Editing a minibinder against a DUF5615 domain-containing protein

The target was a DUF5615 domain-containing protein from Pseudomonadota: MKFKLDENIGSLGKSVLEADGHDVMTVAEQKLSGSPDDLLYRVCRDEDRVLVTLDHDFGHVLRFPPEAVAGIVILESPGRLTPQAITARMTELAALLRVRPIDRELWIVEPGRVRIRERS

The starting minibinder was: MKEVIKLKYNEETLEKLFDFIKEVTGLPDDRVEDILQVIINQMKNGKGSAVRIVDLNGNEPDQKEFNELVDKVWKKLKKKYGLSEDGKIKLVQ

In silico complex, binder last:
């Protein structure tokens, strides 16, 4: 599948998805670091990429409807999202993607489970 | 026979539903948002779950408890609008 990663996810998180054959771009590689959320959402829509982010603002259903993009993934952890926690969430994302595709949904990846908000 | 109430699908309606669900459940905001998504999907489509809670193998061990919580919210929401159990609330543009 095609993904766009938030600049905070880093190269280890990118490598996790690429190991399973996914097409992965980062915000930094496309010179989109610091872009307004609305611009990043539109870029993901136009490129048909799943957005992977740490920013809960992308869970706002009227502002960022998941059904208008390939999907939205929000990574969560108790406390601060350290690089180790981000890599763990990316590994958990990859594990579920092996048994279930994301299709215009919002996935919230937390330790040991994924909360899926399906398209309306 | 059946009562139908129509709500506009806009920010104001979603904020009011969010606040109501939070008051009824006392849950953290992210859990209230899960319930809200189920409620608005059912108001739009009449059936189905808009939220699945899956483990990393794709199993759904917590889904029944979540669905029961949604049912509790529906009962209180229909009571708030003076609807019988058979009444419906629909989202419209």

Every structure and binding effect described here was predicted by computation, not measured.

1. The first mutant carried L14I/A50G. Binder Leu14, in helix 1, rested against target Leu62, and the loop residue Ala50 shared a backbone hydrogen bond with target Glu118. The pair was predicted to be neutral, so the starting design remained the parent. Both contacts survived, and added contacts from binder Gly50 and Ser49 to target Glu118 brought no evident benefit.

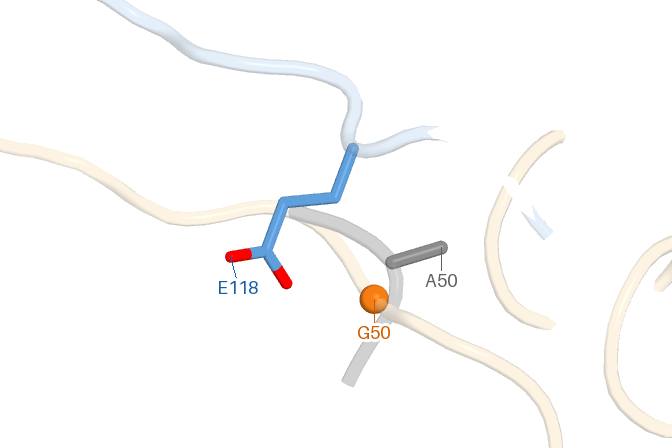
A50G beside target Glu118, with the old side chain gray, the new one orange and the target blue. In every panel, a dashed line is a polar contact in that particular model; a bond that most other predictions lack is treated as absent in the text.

2. Q37H/A50G combined the same loop edit with one in helix 2, where Gln37 lay against target Arg117. Computed binding went up, and this mutant became the parent. His37 kept that contact and added a hydrogen bond to the backbone of target Glu118, which Gly50 also held. The new bond plausibly explained the gain, although neither edit was tested alone.

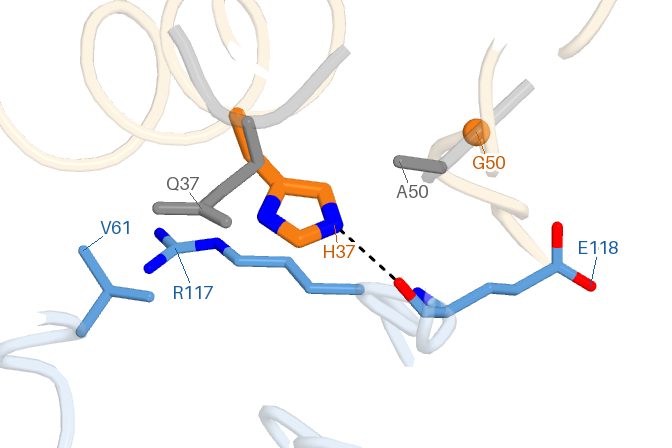
Q37H/A50G with target Val61, Arg117 and Glu118.

3. E11R/L56F replaced Glu11 in helix 1, hydrogen-bonded to target His60, and the loop residue Leu56, which touched target Glu92 and Gly112. The mutant scored far below the parent. Arg11 lost the hydrogen bond and leaned on target Leu62, while Phe56 extended to target Arg113 and Val114. Binder Tyr9, Asp34 and Ile53 each lost packing, suggesting that the larger residues disturbed the wider fit.

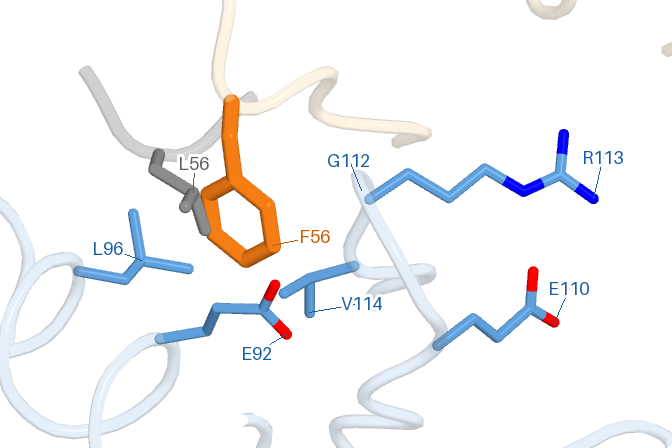
L56F among target Glu92, Gly112, Arg113 and Val114.

4. L17I/E85D altered a helix 1 residue and a loop residue, neither in lasting contact with the target. Computed binding was essentially unchanged. The new residues also stayed off the interface, probably leaving these conservative edits little to influence.

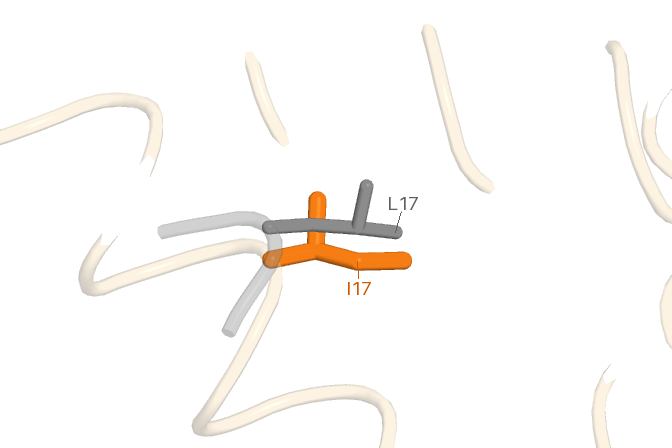
L17I, with no target residue near enough to draw.

5. G50K/G58L gave side chains to two loop glycines. Gly50 bonded to the backbone of target Glu118, and Gly58 grazed target Leu96 and Val99. The edits were predicted to be strongly deleterious. The complex could not be modelled reliably, so contacts offered no explanation, though either loop may have lacked room for a long side chain.

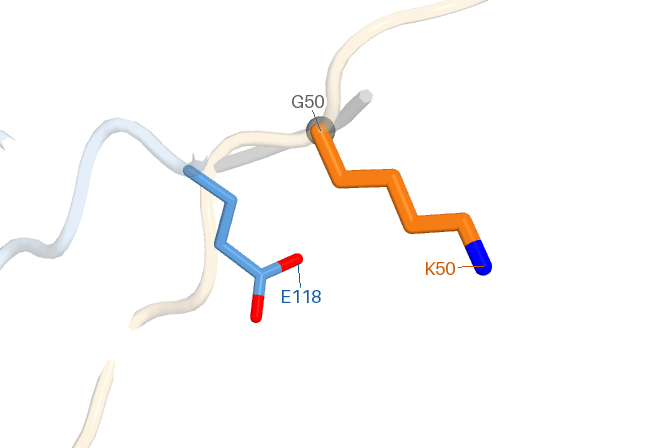
G50K near target Glu118.

6. L14M/D34S changed Leu14, next to target Leu62, and Asp34 in helix 2, which formed salt bridges with target Arg115 and Arg117. Computed binding fell sharply. Met14 preserved its contact, but Ser34 offered only a hydrogen bond to target Arg115. Losing the negative charge between two arginines was the likelier cause.

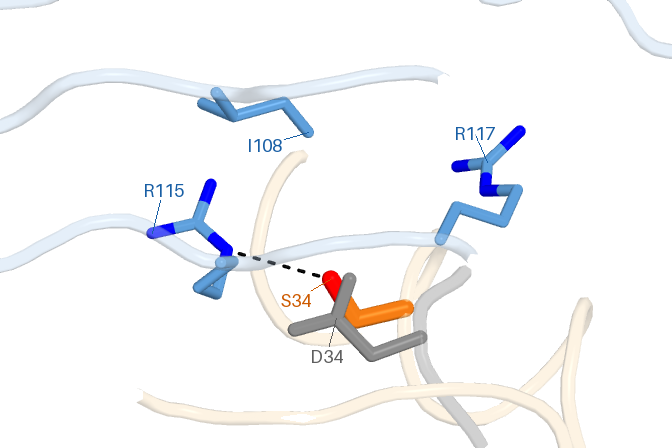
D34S with target Ile108, Arg115 and Arg117.

7. D62E/K80H lengthened the loop residue Asp62, salt-bridged to target Arg113, and replaced Lys80 in helix 3, off the interface. The mutant scored about level with the parent and was not kept. Glu62 retained the bridge and lay against that arginine, while binder Ile53 lost its packing there. Either acid seemed to serve.

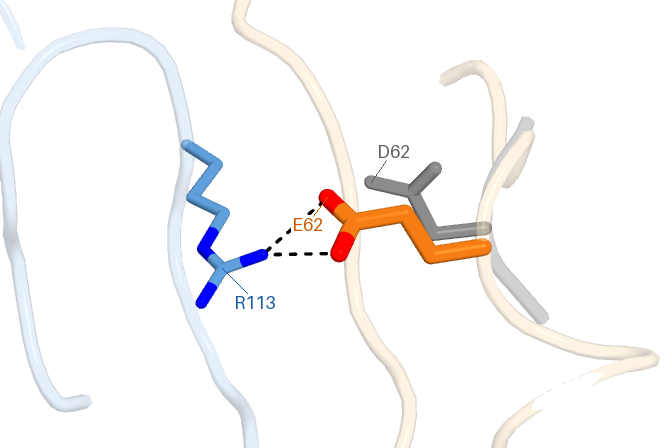
D62E beside target Arg113.

8. E33D/R52Y edited Glu33 in helix 2, salt-bridged to target Arg117, and Arg52 in strand 2, which paired with the backbone of target Ile116 and touched target Glu118. The predicted effect was strongly deleterious. Tyr52 kept both contacts, whereas Asp33 hardly reached its arginine. The shorter acid probably could not span the gap, though a cost from tyrosine remained possible.

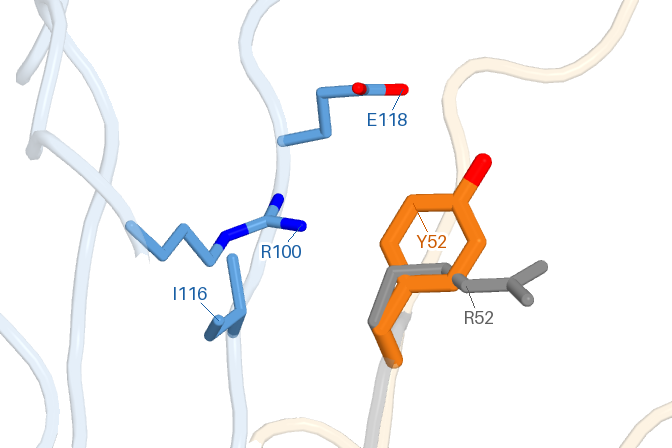
R52Y with target Arg100, Ile116 and Glu118.

9. I40Y/V54N/L56M spanned helix 2, strand 2 and the following loop. Ile40 brushed target Val61, Val54 nestled among target Leu96, Val114 and Ile116, and Leu56 met target Glu92 and Gly112. Computed binding went down. Tyr40 made no stable contact, and Met56 added target Leu96 and Arg113. Asn54 kept its backbone bond to target Val114 but lost the packing, probably because a polar amide suited that hydrophobic patch poorly.

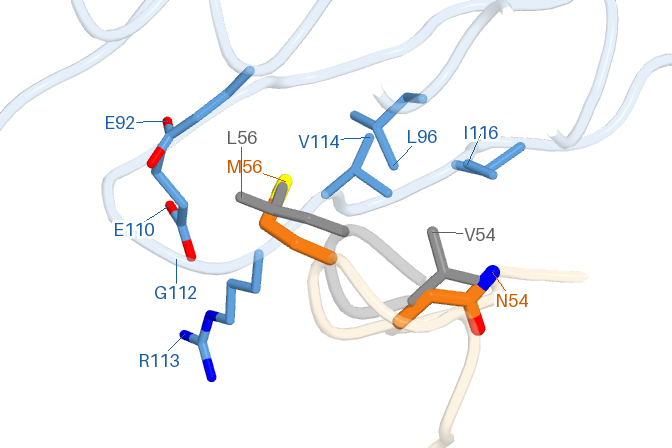
V54N/L56M facing target Glu92, Leu96, Val114 and Ile116.

10. R52L/I53V/D62L replaced Arg52, alongside target Ile116 and Glu118, its strand neighbour Ile53, against target Arg113 and Arg115, and Asp62, salt-bridged to target Arg113. This mutant scored far below the parent. Leu52 held its contacts, but Val53 and Leu62 of the binder only skimmed the target. Reduced packing and the missing salt bridge may both have contributed.

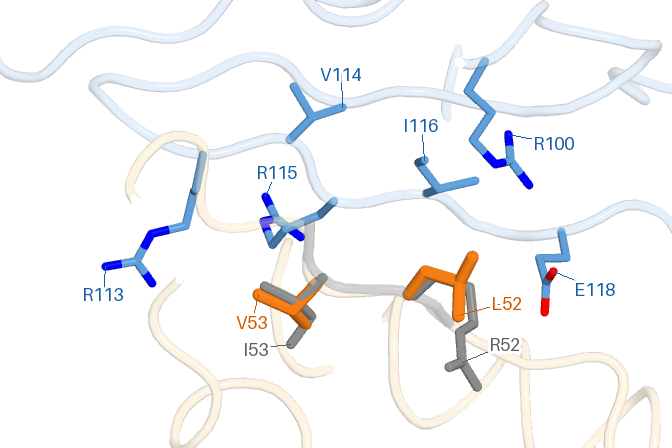
R52L/I53V along target Arg113, Arg115, Ile116 and Glu118.

11. E33I/G58K exchanged Glu33, the partner of target Arg117, and Gly58, at the edge of target Leu96 and Val99. Computed binding dropped steeply. Ile33 touched the arginine but could not pair with its charge, and Lys58 found no steady partner. New salt bridges from binder Arg31 and Arg52 to target Glu110 and Glu118, respectively, apparently failed to compensate.

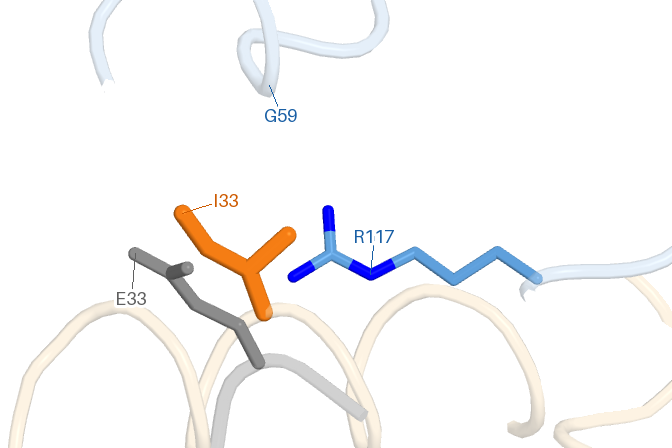
E33I near target Gly59 and Arg117.

12. G50W/V54Q/L56K altered strand 2 and its flanking loops. Gly50 bonded to target Glu118, Val54 sat on the hydrophobic patch around target Leu96, and Leu56 touched target Glu92 and Gly112. The combination was predicted to be highly deleterious. No dependable binding arrangement emerged, leaving bulk at position 50 and polarity at 54 and 56 as possible causes only.

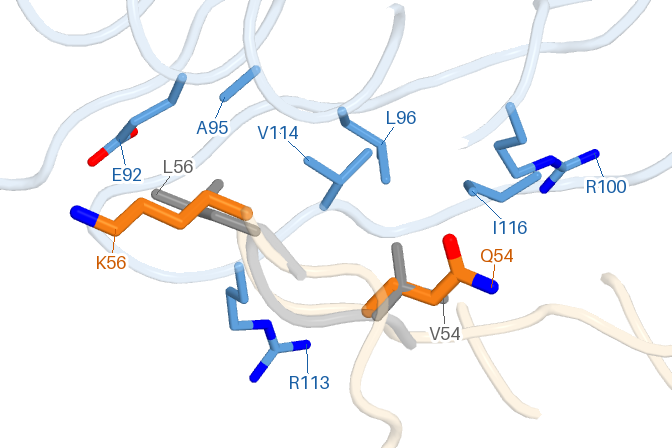
V54Q/L56K with target Glu92, Leu96, Val114 and Ile116.

13. Y9F/R52Q changed the loop residue Tyr9, resting on target Leu62, and Arg52, beside target Ile116 and Glu118. The edits were predicted to be neutral, and the parent stayed. Phe9 kept the contact, suggesting that the hydroxyl was dispensable. Gln52 preserved the backbone pairing and traded packing against target Glu118 for a hydrogen bond to target Arg100.

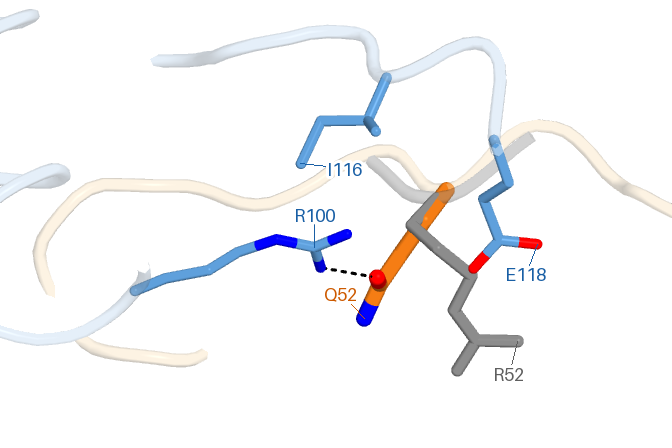
R52Q beside target Arg100, Ile116 and Glu118.

14. D30E/R31K/D55E conserved each charge. In helix 2, Asp30 formed a salt bridge with target Arg115 and a backbone hydrogen bond to target Arg117, while Arg31 lay against target Arg115. The loop residue Asp55 grazed target Leu96, Gly112 and Arg113. Computed binding went down sharply. Glu30 lost both bonds and Lys31 lost the packing, while Glu55 took over the bridge to target Arg113 from binder Asp62. Side-chain geometry thus seemed to matter as well as charge.

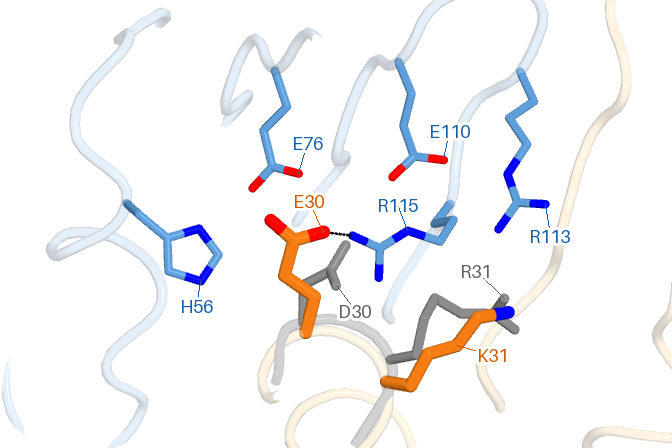
D30E/R31K with target Glu76, Glu110, Arg113 and Arg115.

15. L14I/S49P/P61V edited Leu14, against target Leu62, and two loop residues. Ser49 lightly touched target Glu118 and Arg119, and Pro61 had no regular contact. The mutant scored above the parent and replaced it. Pro49 settled against target Glu118, Arg119 and Ser120, Ile14 kept its contact, and binder Val61 brushed target Arg113. The proline ring may have added surface and stiffened its loop, but its contribution was not isolated.

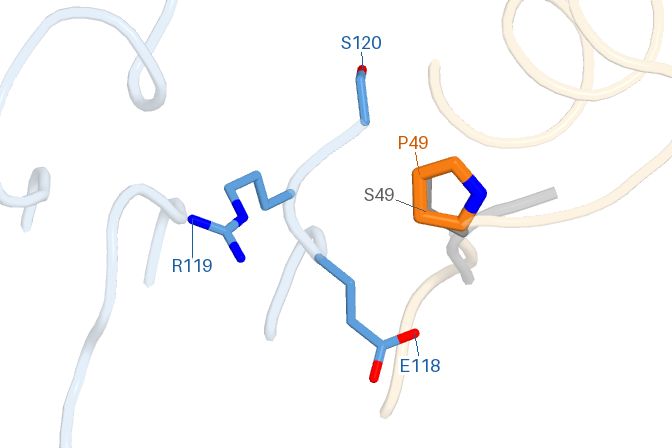
S49P with target Glu118, Arg119 and Ser120.

16. E33K/V51I/R52E reversed the charges of Glu33, paired with target Arg117, and Arg52, beside target Glu118. It also enlarged Val51 in strand 2, which lay against target Arg117. The result was predicted to be strongly deleterious. Ile51 kept its contact, but Lys33 lost the salt bridge, as did binder Asp62 with target Arg113. Glu52 bridged to target Arg100 yet sat near the like-charged target Glu118. Mismatched charges probably outweighed the new bridge.

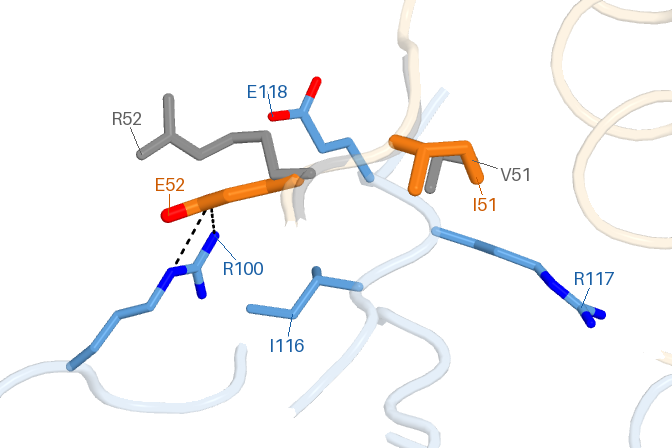
V51I/R52E with target Arg100, Ile116, Arg117 and Glu118.

17. Y9M/V51W replaced Tyr9, on target Leu62, and Val51, on target Arg117. Computed binding fell far below that of the parent. Met9 lost steady contact, Trp51 only skimmed the target, and binder Pro49 no longer lay against target Glu118 and Arg119. Tryptophan may have been too large for the site, and losing the ring at position 9 may have added to the cost.

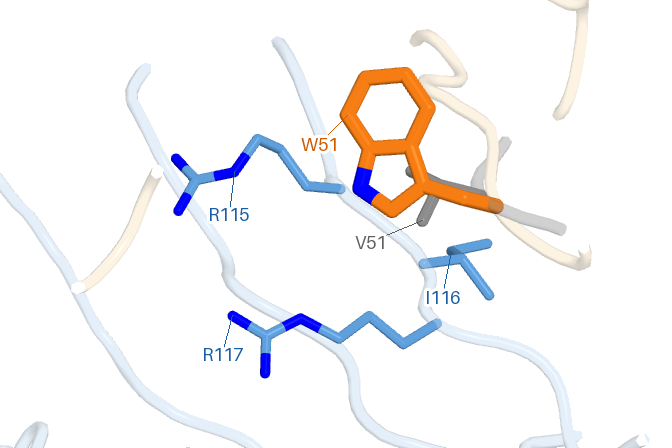
V51W near target Arg115, Ile116 and Arg117.

The best design was mutant 15, which carried L14I/Q37H/S49P/A50G/P61V relative to the start and scored far above it, with a confidently predicted interface: MKEVIKLKYNEETIEKLFDFIKEVTGLPDDRVEDILHVIINQMKNGKGPGVRIVDLNGNEVDQKEFNELVDKVWKKLKKKYGLSEDGKIKLVQ

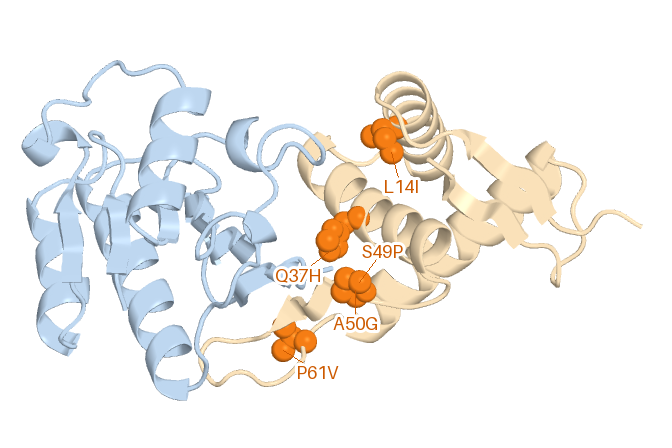
The final complex, with the target pale blue, the binder pale orange and side chains that differ from the start as orange spheres.

The predictions favored a binder whose residues 50, 52 and 54 paired with the backbone of target Glu118, Ile116 and Val114. Along that stretch they favored glycine at 50 and compact hydrophobic side chains at Val51, Ile53 and Val54, followed by Leu56, while position 52 accepted arginine or glutamine. The target's Arg113, Arg115 and Arg117 appeared to call for acids of suitable reach: binder Asp30, Glu33, Asp34 and either acid at 62. Binder His37 and Pro49 added contacts with the end of the target chain, and an aromatic ring at 9 with leucine or isoleucine at 14 covered target Leu62.

Because edits always came in groups, these preferences were inferences. On that basis, the predictions argued against removing the acids, resizing those at 30 and 33, putting bulky residues at 50 or 51, and making position 54 polar.